Designing a nanobody against a bacterial DUF86 domain-containing protein

The binder covers a helical surface of this DUF86 domain-containing protein, where leucine and valine side chains lie among charged and polar ones. Nothing here is measured: the structures and all changes in binding are model predictions.

Target: MLDKERIQERLKTILRERSLLTDFVGISFEEFNNDKNIHEYYGTLHHLQIALQAVLDISQHITSQLLLGRYKKNREVFPLLAKKKIITKEISNKMEKAIGARNIFVHQYEDVDPKEIYNIIQNNLSDFDEFVSQIDKFLQRSS

Starting nanobody: QVQLQESGGGLVQPGGSLRLSCAASGTSSSLLGMGWYRQAPGKERELVASIVLANDINYAESVEGRFTISRDNVKNTLYLQMNSLKPEDTAMYYCRDEATKSWGQGTQVTVSS

Here is the predicted structure of the unmutated complex.
């Protein structure tokens, strides 16, 4: 049985964390990567990590409770959701890539390329919004 | 980048009603987290009502039972139905997309006899 209240809490977490990254939209890469802003930079990594973990937690919970299949790597959960039309293939592909990149954040964050983080912030925050929208719609039709 | 435009304000007598609209445009707006705020002269902007996801709705205590927030995802529009209006509801009303932190330009509501 899906724990819809727990999923909704995670959806709100994604929206909150991605909204905190909005403050960095529209700044130049030079300003983003300036040594005087190093603490803000690590803050952006942290917000991305929390948002991505919430995406993963939701996806794993749905896959487990609905018996959608087995997987070995965390990112493999998204194609299972897409096969069942819970999320689109497009969002599945985007989240697979994002979760793959997350492993670098966790293990070797000193080696993370700031340009990649900058690009995610400038161009991909709406992917979180779309994932949240698709899961929210799924929950509504599953009541 | 989302752009927001409020409408529906005006002059109304105490006890009257108004319905505010907030039209959202932009590719990323899905109205997942939205709020109505108001600012009376000389006061700070305050949250009046919020809607997050399908059904997480909150109201300021001063408007609960009188105001209703709603959303039409087909029209990409947020609404605030304001009933039983009081002079203290007089303010500039703004909508906000909480994800992008975007504000509308505001619409004036004046409650006066």
């Amino acid at each position: 049985m899906l724990d819809k209240e727990r999923i909704q809490e995670r959806l709100k977490t994604i929206l909150r964390e991605r909204s905190l990254l909005t403050d960095f939209v529209g700044i130049s890469f030079e300003e983003f990567n300036n040594d005087k802003n190093i603490h803000e930079y690590y803050g952006t990594l942290h917000h991305l990590q929390i948002a991505l973990q919430a995406v993963l937690d939701i996806s794993q919970h749905i896959t487990s409770q609905l018996l959608l299949g087995r997987y070995k790597k965390n990112r493999e959960v998204f194609p299972l959701l897409a096969k069942k039309k819970i999320i689109t293939k497009e969002i599945s592909n985007k989240m697979e890539k994002a979760i793959g990149a997350r492993n670098i954040f966790v293990h070797q964050y000193e080696d993370v390329d700031p340009k990649e983080i900058y690009n995610i912030i400038q161009n991909n925050l709406s992917d979180f919004d779309e994932f949240v929208s698709q899961i929210d719609k799924f929950l509504q039709r599953s009541s | 980048q989302v752009q927001l435009q409020e409408s529906g304000g005006g002059l109304v007598q105490p006890g009257g009603s108004l319905r505010l609209s907030c039209a959202a445009s932009g590719t990323s707006s899905s109205l997942l987290g939205m709020g109505w705020y108001r600012q009376a002269p000389g006061k700070e902007r305050e949250l009046v009502a919020s809607i997050v996801l399908a059904n997480d709705i909150n109201y300021a205590e001063s408007v609960e039972g009188r105001f209703t927030i709603s959303r039409d995802n087909v029209k990409n529009t947020l609404y605030l139905q304001m009933n039983s209006l009081k002079p203290e509801d007089t303010a500039m009303y703004y909508c906000r997309d909480e994800a992008t932190k975007s504000w509308g330009q505001g619409t004036q509501v004046t409650v006066s006899s």

Numbering runs sequentially along each chain, without an antibody scheme. Mutations are always in the binder, and each mutant is built from and compared with the incumbent, the best design so far.

1. Problem. In the binder, Ser30 of CDR1 grazes target Asp129, and Leu53 of CDR2 rests against target Leu11 and Asp136. What follows from p.Ser30Asn with p.Leu53Gly? Solution. The calculation strongly disfavors the mutant and finds no reliable pose. Glycine removes a hydrophobic side chain from the interface, a plausible cost, but either mutation could be responsible.

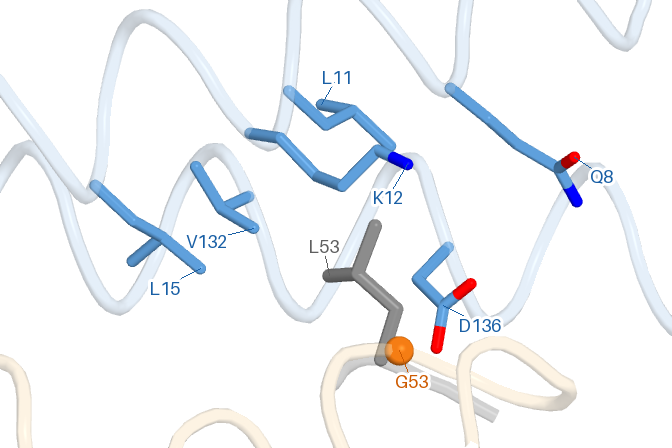
The p.Leu53Gly mutation, overlaid on the earlier pose near Leu11 and Asp136, with the old side chain gray, the new residue orange and target residues blue. Dashes in these pictures mark polar contacts in a single prediction; a bond that most other predictions lack is treated as absent in the text.

2. Problem. Leu32 in CDR1 nestles among target Leu15, Asp129, Val132 and Ser133. How does p.Leu32Trp compare? Solution. Predicted affinity decreases. Tryptophan hydrogen-bonds to Ser133 and touches Lys137 but leaves Leu15, Asp129 and Val132. The indole seems to fit poorly where leucine sits.

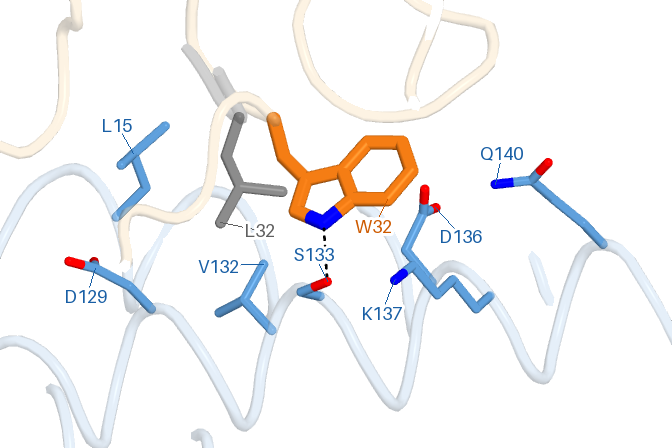
The p.Leu32Trp mutation beside target Leu15, Val132, Ser133 and Lys137.

3. Problem. Ser29 in CDR1 has no persistent target contact. Does p.Ser29Ala matter? Solution. The ranking is essentially unchanged, and the starting design stays. Alanine makes no lasting contact either, so the hydroxyl appears dispensable in this pose.

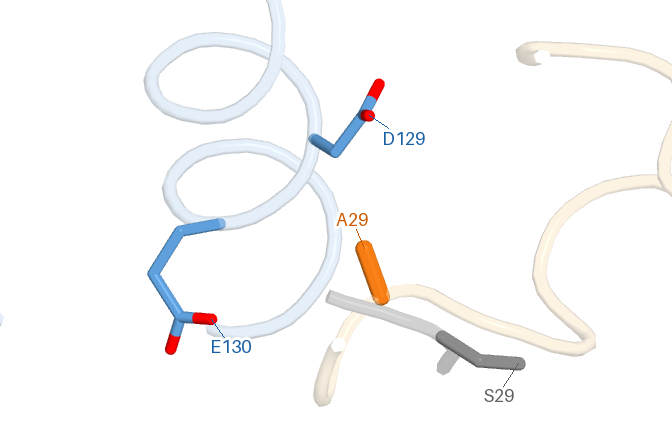
The p.Ser29Ala mutation near target Asp129 and Glu130, with the old binder overlaid on the new pose.

4. Problem. Leu53 contacts target Leu11 and Asp136, while Thr100 in CDR3 brushes target Arg18 and Thr22. What do p.Leu53Phe and p.Thr100Ser do together? Solution. The mutant ranks far worse and cannot be placed with confidence. A rigid ring may be awkward at 53, although the loss of threonine's methyl group is not separately tested.

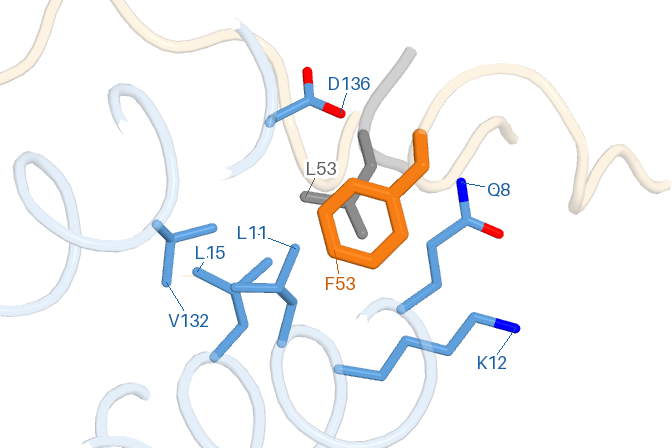
The p.Leu53Phe mutation with target Leu11, Leu15 and Asp136.

5. Problem. Ser30 lies at the edge of target Asp129, and Leu53 against Leu11 and Asp136. How do p.Ser30His and p.Leu53Tyr fare? Solution. A much weaker binder is expected, with no dependable pose. Tyrosine could crowd the leucine site, but histidine may share the blame.

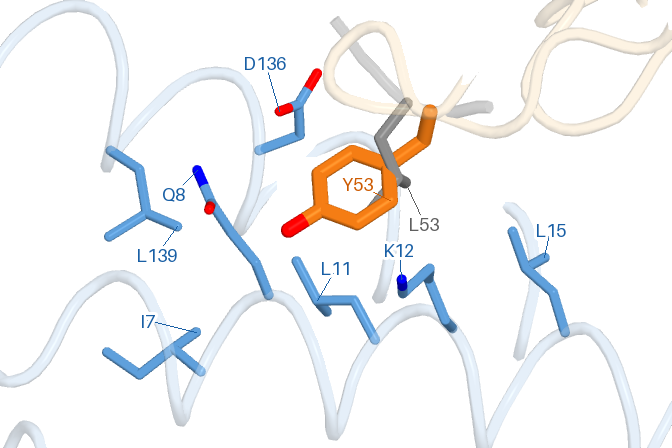
The p.Leu53Tyr mutation with target Leu11, Lys12 and Asp136.

6. Problem. What happens when p.Leu53Thr alone replaces the side chain touching target Leu11 and Asp136? Solution. The mutant ranks worse. Threonine trades those partners for Lys12. Binder Ser28 gains a hydrogen bond to Glu130 and Ser30 meets Ser133, but Leu32 slips from Leu15, Asp129 and Val132 toward Asp136. The shorter, more polar residue probably fails to hold the binder over the hydrophobic patch.

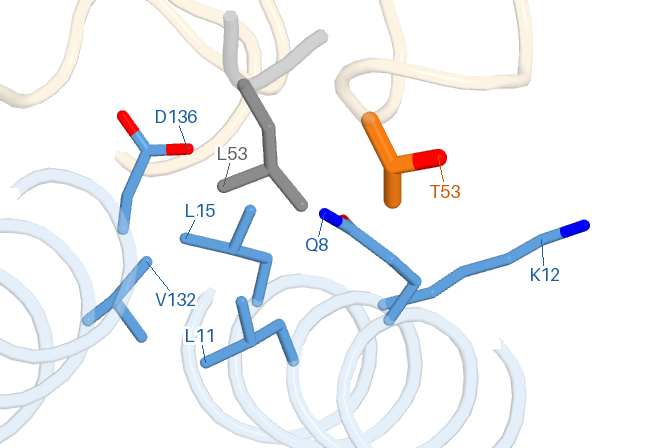
The p.Leu53Thr mutation with target Leu11, Lys12 and Asp136.

7. Problem. In CDR1, Ser28 skims target Ser126 and Asp129, and Ser30 skims Asp129. What is the effect of p.Ser28Thr with p.Ser30Gly? Solution. Predicted affinity increases, and this mutant becomes the incumbent. Thr28 only grazes Glu130, and Gly30 has no steady partner. Between them, however, Ser29 now lies against Asp129 and hydrogen-bonds through its backbone to Ser133. Leu53 gains Leu15, while binder Val52 loses Lys12 and Ala54 loses Gln140. The loop may settle differently, though neither mutation can be credited alone.

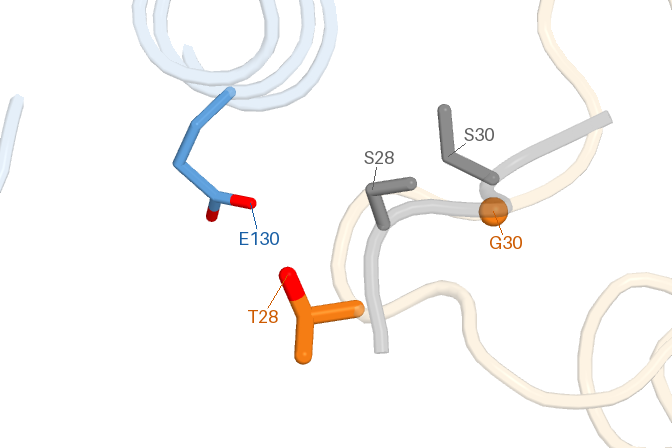
The p.Ser28Thr and p.Ser30Gly mutations near target Glu130, with the old binder overlaid on the new pose.

8. Problem. Leu53 now touches target Leu11 and Leu15. Ala99 in CDR3 leans on target Arg18, and its backbone hydrogen-bonds to Arg18 and Thr22. How do p.Leu53Val and p.Ala99Phe perform? Solution. They are heavily disfavored by the calculation, which yields no trustworthy pose. Valine may be too short, phenylalanine too large, or both.

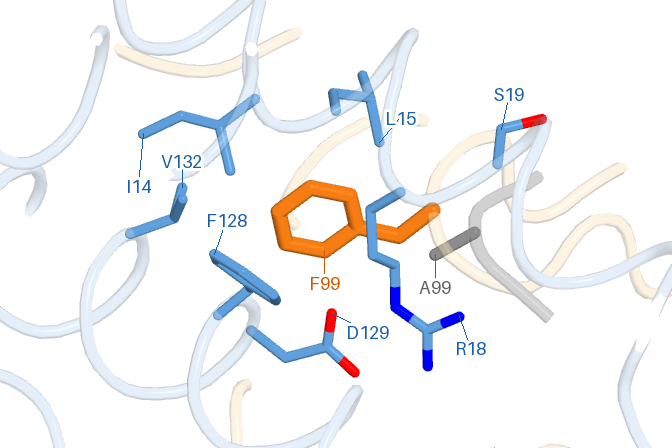
The p.Ala99Phe mutation with target Leu15, Arg18 and Asp129.

9. Problem. Ser29 now contacts target Asp129 and Glu130, with its backbone bonded to Ser133. What does p.Ser29Arg bring? Solution. Predicted affinity holds about level, so the incumbent remains. Arginine forms a salt bridge with Asp129 and keeps the backbone bond, but leaves Glu130. The ion pair may only repay the cost of desolvating and ordering a long side chain.

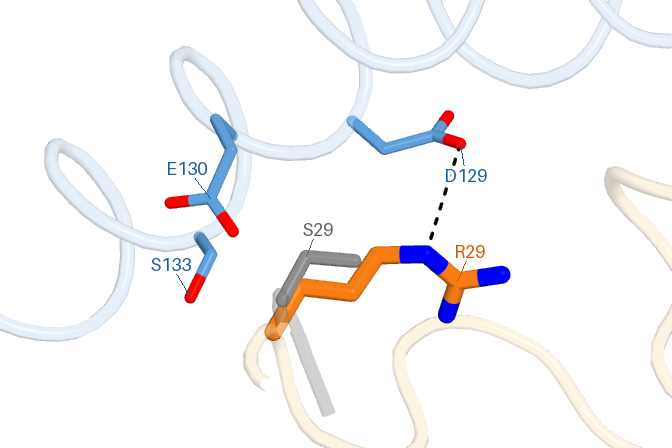
The p.Ser29Arg mutation with target Asp129, Glu130 and Ser133.

10. Problem. Leu32 still sits among target Leu15, Asp129, Val132 and Ser133. How does p.Leu32Trp behave alongside Thr28 and Gly30? Solution. It ranks far worse. The ring retains all of these partners except Ser133, but binder Ser29 loses its packing on Asp129, and Ala99 loses both its packing and its hydrogen bond with Arg18. The extra bulk probably displaces neighboring parts of the interface.

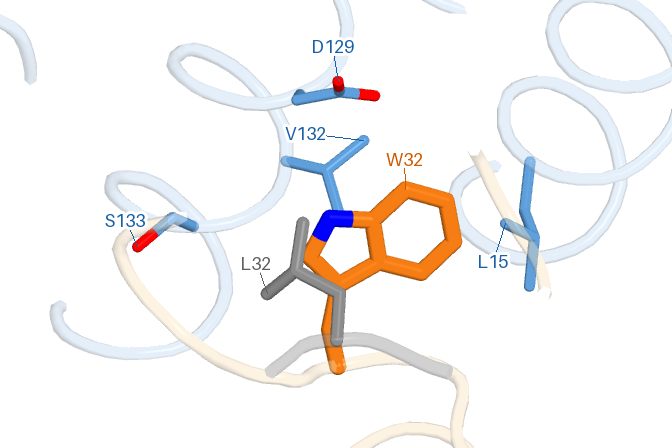
The p.Leu32Trp mutation with target Leu15, Asp129, Val132 and Ser133.

11. Problem. Leu53 lies against target Leu11 and Leu15. What does p.Leu53Gln do? Solution. Predicted affinity decreases sharply, and no convincing pose emerges. Glutamine is similar in size, but its amide needs hydrogen-bond partners that leucine side chains cannot supply. Together with the threonine result, this points to a need for nonpolar packing here.

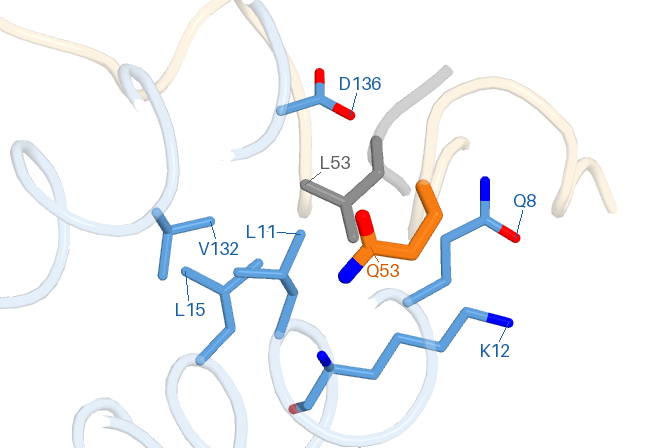
The p.Leu53Gln mutation near target Leu11 and Leu15, overlaid on the earlier pose.

12. Problem. Ala99 touches target Arg18 and makes backbone hydrogen bonds to Arg18 and Thr22. How does p.Ala99Val compare? Solution. The calculation favors it, making it the new incumbent. Valine reaches Leu15 while keeping the Arg18 packing and the Thr22 bond, though the bond to Arg18 goes. Its added methyl groups likely bury more nonpolar surface without crowding.

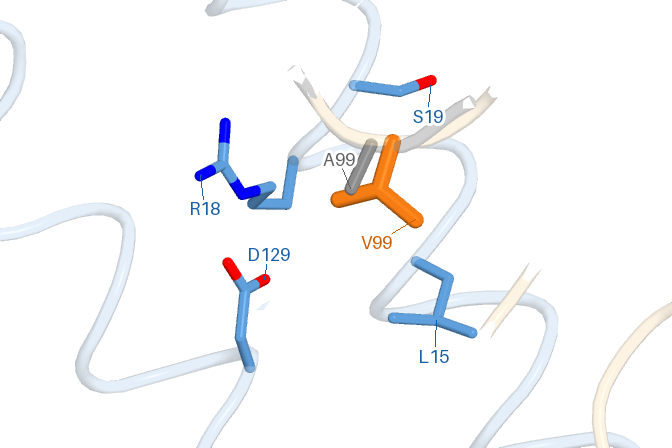
The p.Ala99Val mutation with target Leu15 and Arg18.

13. Problem. Gly33 in CDR1 makes no regular contact with the target. What comes of p.Gly33Trp? Solution. The mutant is expected to be a stronger binder and takes over as incumbent. Trp33 covers Leu15, which Val99 relinquishes, and Leu53 regains Asp136. The indole apparently fills vacant space, whereas at 32 it replaces a side chain that already fits.

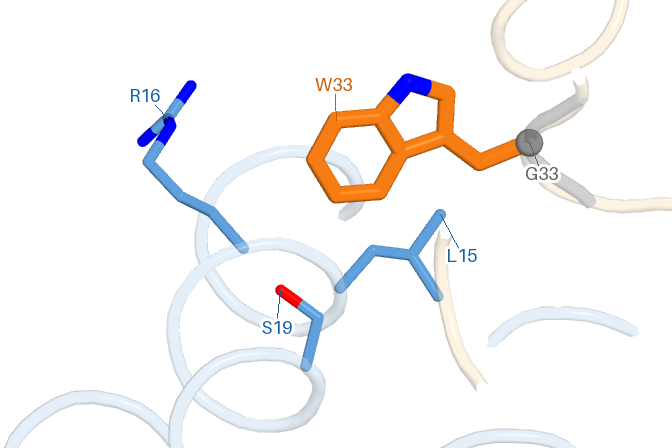
The p.Gly33Trp mutation with target Leu15, Arg16 and Ser19.

14. Problem. Val99 rests on target Arg18, with a backbone hydrogen bond to Thr22. What is the result of p.Val99His? Solution. It ranks far worse. Histidine keeps both interactions, touches Leu15 and Asp129, and hydrogen-bonds to Asp129. These contacts do not explain the drop; burying a larger, polar ring may cost more than it returns.

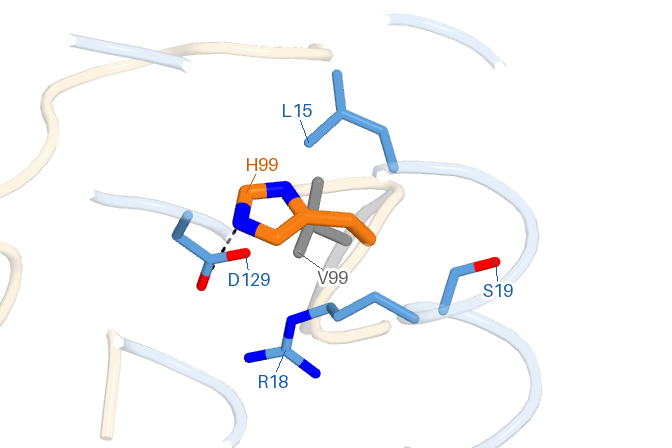
The p.Val99His mutation with target Leu15, Arg18 and Asp129.

15. Problem. How does p.Val99Asn fare at this same position, against target Arg18 and Thr22? Solution. Predicted affinity decreases. Asparagine preserves valine's contacts, restores the backbone bond to Arg18 and adds a hydrogen bond to Asp129. As with histidine, extra polar bonds bring no advantage, perhaps because these groups must first give up water.

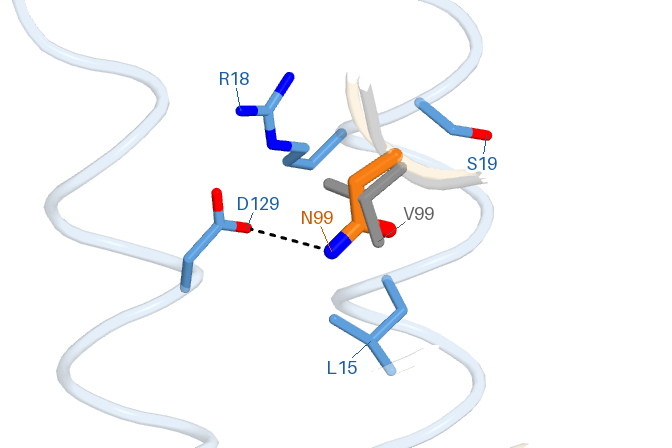
The p.Val99Asn mutation with target Arg18 and Asp129.

16. Problem. Leu32 contacts target Leu15, Asp129, Val132 and Ser133, and Val99 contacts Arg18 and Thr22. What do p.Leu32Ala and p.Val99Ile do together? Solution. A weaker binder is expected. Ile99 keeps valine's contacts and adds Leu15, but Ala32 scarcely reaches Leu15. Binder Ser29 loses its hydrogen bonds to Glu130 and Ser133, while Thr28 meets Ser126 and bonds to Asp129, and Leu53 touches Lys12. Emptying the Leu32 site is the likelier cost, but isoleucine is never tested alone.

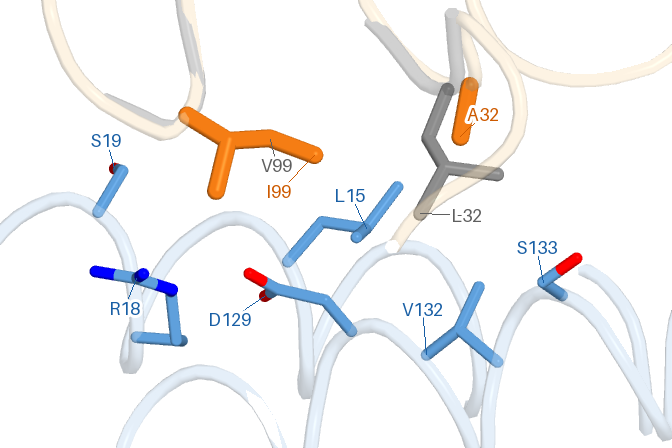
The p.Leu32Ala and p.Val99Ile mutations with target Leu15, Arg18 and Val132.

The best design overall is mutant 13, carrying p.Ser28Thr, p.Ser30Gly, p.Gly33Trp and p.Ala99Val. It ranks far better than the start, and its interface is predicted with confidence.

Final nanobody: QVQLQESGGGLVQPGGSLRLSCAASGTTSGLLWMGWYRQAPGKERELVASIVLANDINYAESVEGRFTISRDNVKNTLYLQMNSLKPEDTAMYYCRDEVTKSWGQGTQVTVSS

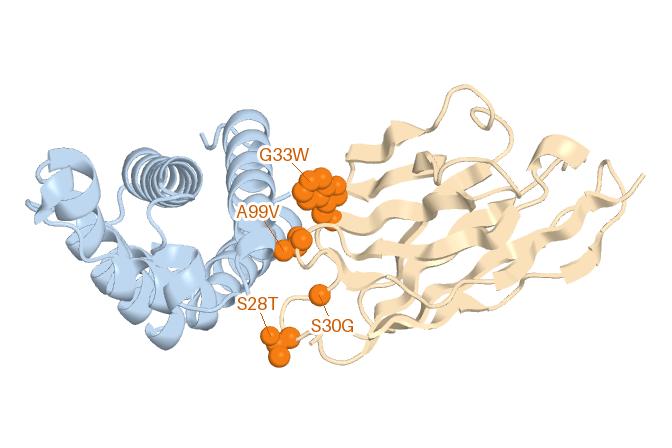
The final complex, with the target pale blue, the binder pale orange and the side chains that differ from the start as orange spheres.

Against this target, the predictions favor a snug hydrophobic center. Binder Leu32 covers target Leu15 and Val132, Leu53 covers Leu11 and Leu15, and a large aromatic at 33 adds packing on Leu15. Position 99 does best with compact, nonpolar valine against Arg18, its backbone bonded to Thr22.

Around that center, the favored design pairs binder Asp56 with target Lys12, despite the like charge of nearby Glu9, and binder Lys101 with target Asp23. Val52 also rests on Lys12; none of these binder positions is varied. Thr28 and Gly30 are favored as a pair, and Ser29 between them bonds to Glu130 and Ser133, although its side chain appears replaceable.

The calculations argue against tryptophan at 32, polar residues at 53 or 99, and giving up either leucine. An added hydrogen bond or salt bridge is not enough by itself to raise predicted affinity on this surface.